The binder, a nanobody, covered a patch of strands and connecting loops where charged and polar side chains mixed with exposed backbone and a few nonpolar groups. This surface belonged to Phenol degradation protein meta from an unclassified Rhizobacter, or possibly to one domain of it.

Target sequence: MYSPLTYHYSRDPDHQYVWMVGVERERPNGVVSGLTYFSNSFGQPSAYAYVGQRLTDFSDWNRLYAQWTAGLIYGYKPPFDDKVPLNYRGFSPGLVLTVGWQLTPTLSTQVNVLGNSALMFQLSAVVP

Starting nanobody: QVQLVESGGGLVQAGGSLRLSCAASGSSISRYYMGWYRQAPGKQREVVATSRHYGRTEYADSVKGRFTISRDNDKNTVDLQMNNLKPEDTADYYCRAIKSKLFLSSTDYWGQGTQVTVSS

Predicted structure:
Amino acid sequence: MYSPLTYHYSRDPDHQYVWMVGVERERPNGVVSGLTYFSNSFGQPSAYAYVGQRLTDFSDWNRLYAQWTAGLIYGYKPPFDDKVPLNYRGFSPGLVLTVGWQLTPTLSTQVNVLGNSALMFQLSAVVP
Amino acid sequence: QVQLVESGGGLVQAGGSLRLSCAASGSSISRYYMGWYRQAPGKQREVVATSRHYGRTEYADSVKGRFTISRDNDKNTVDLQMNNLKPEDTADYYCRAIKSKLFLSSTDYWGQGTQVTVSS
Repeated sequence: MYSPLTYHYSRDPDHQYVWMVGVERERPNGVVSGLTYFSNSFGQPSAYAYVGQRLTDFSDWNRLYAQWTAGLIYGYKPPFDDKVPLNYRGFSPGLVLTVGWQLTPTLSTQVNVLGNSALMFQLSAVVP
Repeated sequence: QVQLVESGGGLVQAGGSLRLSCAASGSSISRYYMGWYRQAPGKQREVVATSRHYGRTEYADSVKGRFTISRDNDKNTVDLQMNNLKPEDTADYYCRAIKSKLFLSSTDYWGQGTQVTVSS
């Protein structure tokens, strides 16, 4: 059996226009893996490759989910390589926390918490 | 913890229909990823149909249009309606329930299985 692919498109309203697209696979056990491509707030092309977990058993609302991802960010290079922690040659660790809502069986919306100062609003659709 | 008991298996002529039922106990299935799997003699276990808790269903290509998975959270059951059965559908059929847990772990339960035999 195959897992659905998720396609992302979002903007960050608190900074310059930040474009993000990505793909994500959610396995039956709630494990997610994915890759995003985005423009960071300094205009540099960046990527985030991650694994994580989607959790659905924390409220009475079965469409509400929480998610965490951890992975590797690439693209914060000089002169902005000090804008993310533990940056080495453009690579930095990343952690993203998420609360989302399953709008339909194939469409979801979520808010990603990026560090301690940014929120990203995301729309995701299952690709056949 | 969840205990799963399958029923409804048996012998049927090709072109016939069967309805398998998976009764769950110990916990509600409303938060579980539910699935039907099958294993023919000498072959690996394969997924047949799945139902996510929010209503999305998926089917193996070999059964699309013939099999329908449905869940009833009130009765705590997951059923597999199998129509237009073929000899190739002969297998042991198993119910599975999965729920994610923190730190990349999950709870994963299997039923004991029910045999389906399709004669030609």

All structures were computed, and every effect on binding came from calculation rather than experiment. Each mutant was made from the best design so far, called the reference, and compared with it. Numbering ran sequentially along each chain, without an antibody scheme.

## Mutant 1: positions 52 and 106

Binder arginine 52 was changed to glutamate, and serine 106 to threonine. Arg52, in CDR2, had formed a salt bridge with target Glu26 and hydrogen-bonded to its backbone, while Ser106, in CDR3, lay against target Asn29. The mutant ranked worse and could not be placed reliably. Repulsion between the glutamates was plausible, although neither mutation was tested alone.

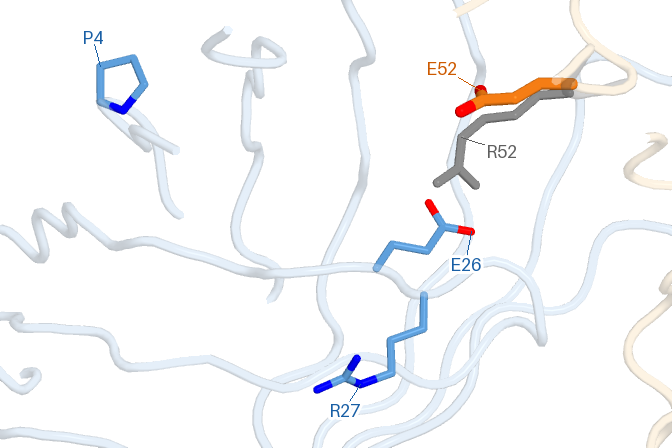
Arginine 52 to glutamate near target Pro4, Glu26 and Arg27, with the old side chain gray, the new one orange and target residues blue. The close-ups each come from a single predicted structure, whose polar contacts are dashed; some don't hold up in repeat predictions, and the text doesn't count them.

## Mutant 2: positions 98 and 103

In CDR3, isoleucine 98 became leucine and phenylalanine 103 became methionine. Ile98 had rested on target Pro28 and Asn29, and the Phe103 backbone had hydrogen-bonded to target Gln53. Predicted binding was essentially unchanged, and the reference stayed. Leu98 kept the packing, while Met103 only grazed Gln53. New contacts from binder Leu102 and Leu104 may have compensated.

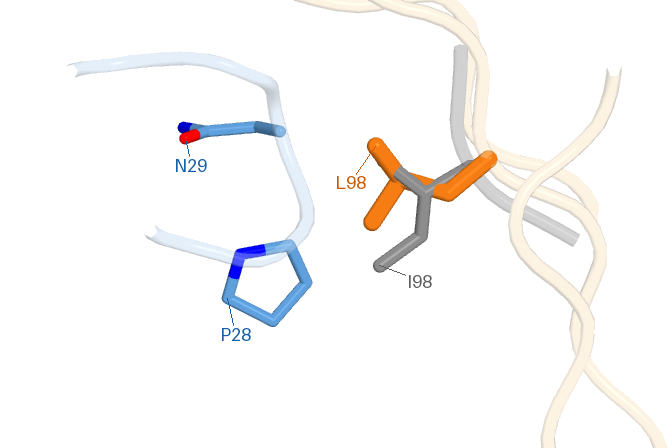
Isoleucine 98 to leucine beside target Pro28 and Asn29.

## Mutant 3: position 104

Binder leucine 104, which packed against target Trp68 and hydrogen-bonded through its backbone to target Gln53, was changed to tyrosine. The mutation was predicted to be harmful. No trustworthy pose emerged, perhaps because a larger, rigid ring suited the site poorly.

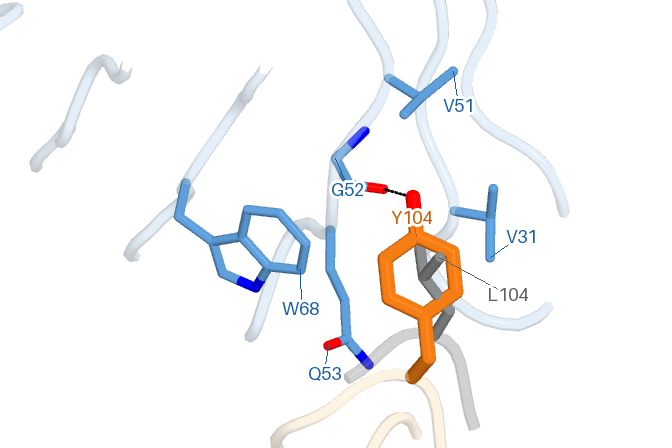
Leucine 104 to tyrosine among target Val31, Val51, Gly52, Gln53 and Trp68.

## Mutant 4: position 104

The same binder residue beside target Trp68 was mutated from leucine 104 to serine. Predicted affinity decreased, and the binding pose was uncertain. A small polar side chain probably could not replace leucine's hydrophobic contact with the tryptophan.

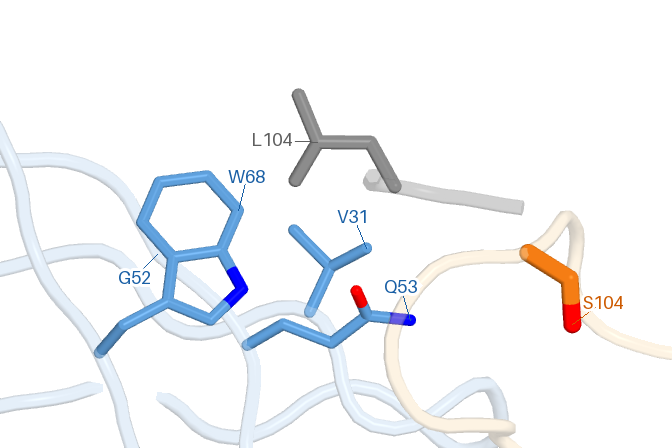
Leucine 104 to serine, overlaid on the earlier design's pose, with target Val31, Gly52, Gln53 and Trp68.

## Mutant 5: position 105

Binder serine 105, whose backbone hydrogen-bonded to target Gln53, was changed to arginine. Predicted binding improved, making this the new reference. Arg105 kept that bond and added no contact, so the gain was unexplained.

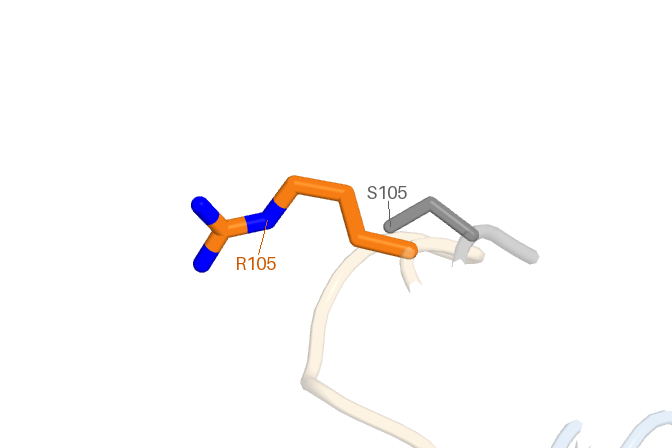
Serine 105 to arginine, with no target residue near enough to draw.

## Mutant 6: position 104

Leucine 104 to tyrosine was tried in the binder now carrying Arg105, where the leucine still touched target Trp68 and Gln53. This mutant ranked worse. Its placement was again unreliable, suggesting that the neighboring arginine did not help accommodate the ring.

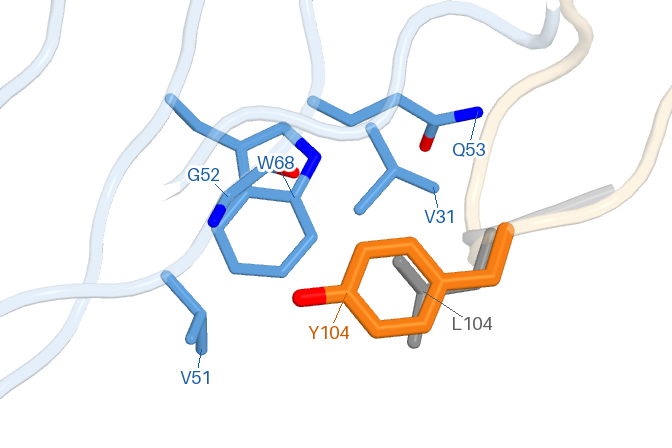
Leucine 104 to tyrosine near target Val31, Val51, Gly52, Gln53 and Trp68.

## Mutant 7: positions 31 and 102

Binder arginine 31 became lysine, and leucine 102 became proline. Arg31, in CDR1, had hydrogen-bonded to the backbone of target Thr56, Ser59 and Asp60 and packed against Asp57, Asp60 and Asn62. Leu102 had only brushed target Gln53, Leu55 and Trp68.

Predicted affinity increased, and both mutations entered the reference. Lys31 bonded to the backbone of target Thr56, Ser59 and Trp61, and also to Asn62. Pro102 settled against target Leu55, and binder Ser100 gained hydrogen bonds to target Asn29 and Gln53. Lysine may have suited this acidic loop, or proline may have stiffened CDR3, but their effects could not be separated.

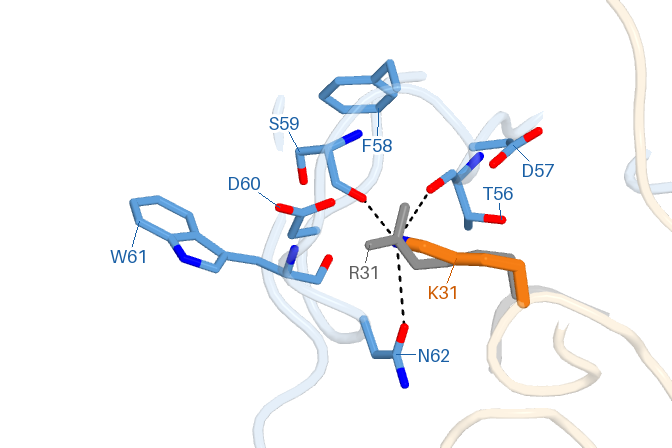
Arginine 31 to lysine in the target loop from Thr56 to Asn62.

## Mutant 8: positions 52 and 53

In CDR2, arginine 52 was changed to phenylalanine and histidine 53 to proline. Arg52 had paired with target Glu26, while His53 had touched target Thr56 and Asn62 and bonded to the latter's backbone.

The pair was predicted to be helpful and was carried forward. Phe52 lay across target Glu26, Arg27 and Pro28, Pro53 kept the Thr56 contact, and binder Tyr33 gained a hydrogen bond to Glu26. The salt bridge from position 52 was thus dispensable here, possibly because ring packing and Tyr33 replaced it, though proline may also have contributed.

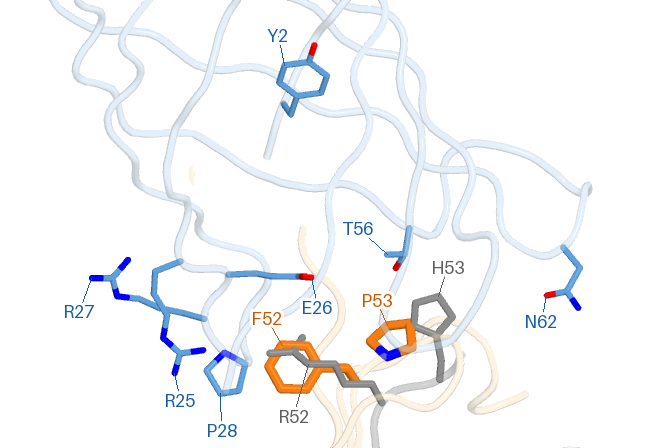
Arginine 52 to phenylalanine and histidine 53 to proline, with target residues including Glu26, Arg27, Pro28, Thr56 and Asn62.

## Mutant 9: positions 58 and 104

Binder glutamate 58 to aspartate was combined with leucine 104 to tyrosine. Glu58, in CDR2, had formed a salt bridge with target Arg25, and Leu104 still met target Trp68 and Gln53. Predicted binding was reduced. The shorter Asp58 held no stable contact, while Tyr104 packed against target Val31, Gly52, Gln53 and Trp68. Either the lost salt bridge or the ring could have been responsible.

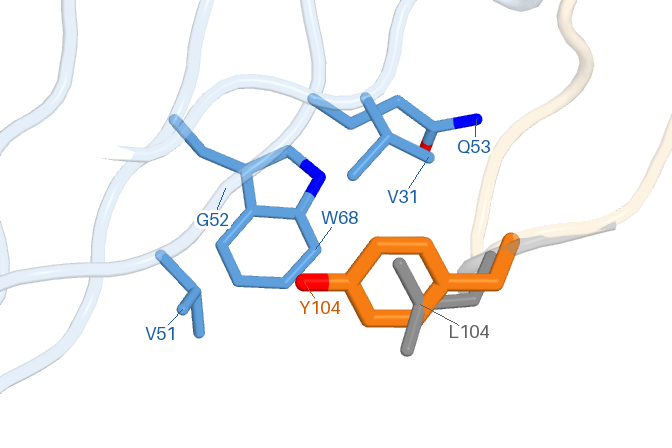
Leucine 104 to tyrosine with target Val31, Val51, Gly52, Gln53 and Trp68.

## Mutant 10: position 55

Glycine 55 of CDR2, which scarcely reached target Pro105, was mutated to serine. The mutant ranked better and became the reference. Ser55 packed against target Gln102 and hydrogen-bonded to the Pro105 backbone. Binder Tyr54 traded its contacts with target Leu64 and Gln102 for a hydrogen bond to Asn62, and binder Arg56 gained bonds to the backbone of target Glu26 and Pro105. The small polar side chain seemed to anchor the loop.

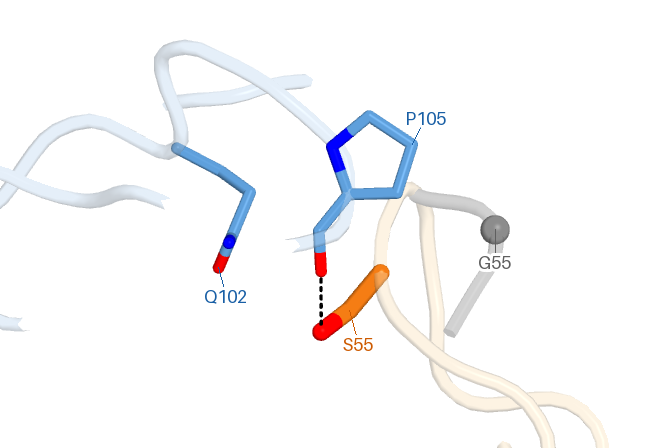
Glycine 55 to serine beside target Gln102 and Pro105.

## Mutant 11: position 99

Lysine 99 of CDR3, which packed against target Asp57 and formed a salt bridge with it, became arginine. Predicted affinity fell. The salt bridge survived but the packing did not, and binder Lys31 and Pro53 lost their packing on target Thr56. The broader charged group may have disturbed the fit around this loop.

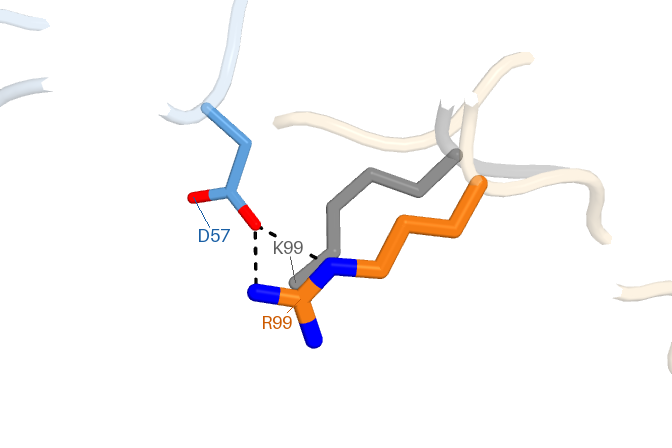
Lysine 99 to arginine beside target Asp57.

## Mutant 12: positions 54 and 105

Binder tyrosine 54 was changed to histidine, and arginine 105 to leucine. Tyr54 had hydrogen-bonded to target Asn62 and packed against Asn62 and Arg63, while the Arg105 backbone bonded to target Gln53. Together the mutations were predicted to be harmful. His54 bonded to the Asn62 backbone and touched target Arg63 and Gln102, and Leu105 kept its backbone bond. Binder Ser55 and Arg56 lost their hydrogen bonds to target Pro105, a possible cost that could not be assigned to either mutation.

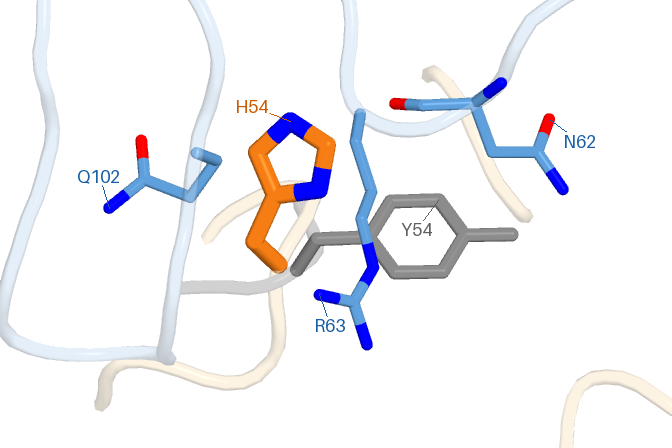
Tyrosine 54 to histidine near target Asn62, Arg63 and Gln102.

## Mutant 13: position 54

Binder tyrosine 54 to phenylalanine removed the hydroxyl from the residue lying against target Asn62 and Arg63. Predicted binding was reduced. Phe54 packed more widely, also reaching target Thr56 and Gln102, but made no hydrogen bond to Asn62, and binder Ser55 lost its bond to target Pro105. Extra packing apparently did not replace polar contact.

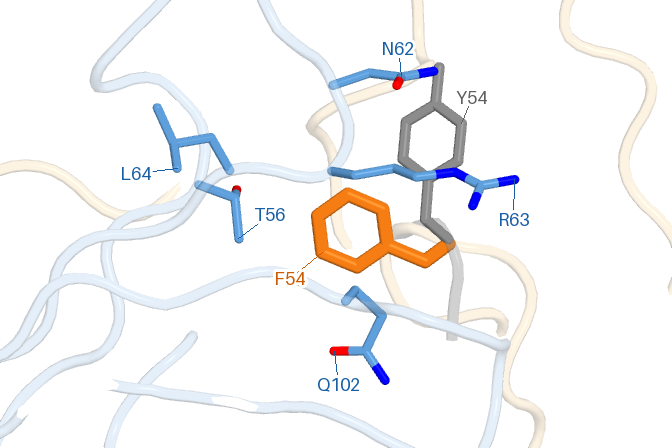
Tyrosine 54 to phenylalanine among target Thr56, Asn62, Arg63, Leu64 and Gln102.

## Mutant 14: position 54

Binder tyrosine 54, with the same contacts to target Asn62 and Arg63, became asparagine. This was predicted to be harmless but offered no clear gain, so Tyr54 stayed. Asn54 touched both residues and bonded to the Asn62 backbone, and binder Ser30 added a hydrogen bond to Asn62. A ring seemed unnecessary when polar contacts here and nearby were preserved.

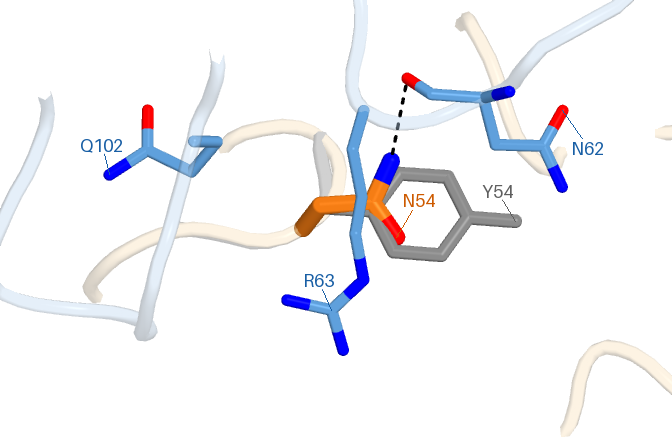
Tyrosine 54 to asparagine near target Asn62, Arg63 and Gln102.

## Mutant 15: position 56

Arginine 56 of CDR2 was mutated to leucine. Although close to the like-charged target Arg25, it had formed a salt bridge with Glu26, bonded to the backbone of Glu26 and Pro105, and touched Val126. The mutant ranked far worse. Leu56 packed against target Pro4, Pro105 and Val126 but made none of the polar bonds, which had probably outweighed any repulsion from Arg25.

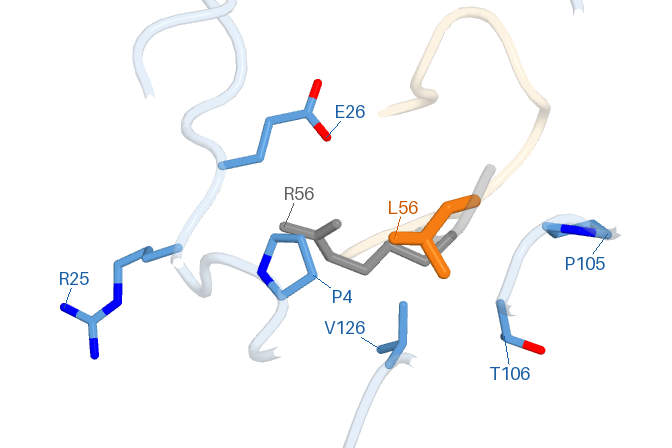
Arginine 56 to leucine, with target residues including Pro4, Arg25, Glu26, Pro105 and Val126.

## The resulting design

Mutant 10 was the best overall and ranked far better than the start, with a confidently predicted interface. It carried Lys31, Phe52, Pro53, Ser55, Pro102 and Arg105.

Final sequence: QVQLVESGGGLVQAGGSLRLSCAASGSSISKYYMGWYRQAPGKQREVVATSFPYSRTEYADSVKGRFTISRDNDKNTVDLQMNNLKPEDTADYYCRAIKSKPFLRSTDYWGQGTQVTVSS

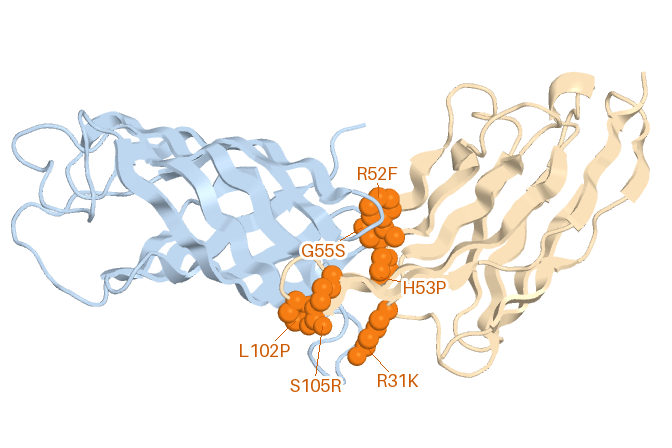
The whole final complex, with the target pale blue, the binder pale orange and side chains that differed from the start as orange spheres.

## What the predictions favored

The predictions favored complementary charges: binder Arg56 at target Glu26, lysines 31 and 99 at target Asp57 and, less certainly, Glu58 at target Arg25. In CDR2 they favored a small hydrogen-bonding serine at 55, tyrosine or asparagine at 54, and Phe52 with Pro53 as a pair against target Pro28 and Thr56. CDR3 held target Gln53 mainly through backbone hydrogen bonds and called for a medium-sized aliphatic side chain, Leu104, against target Trp68. Pro102 was supported only alongside Lys31, and Arg105 helped for no visible reason.

The clearest thing to avoid was trading Arg56 for leucine. The predictions also disfavored tyrosine or serine at 104, arginine at 99, phenylalanine at 54 and, more tentatively, a negative charge at 52. Added packing did not make up for lost polar bonds at positions 54 and 56.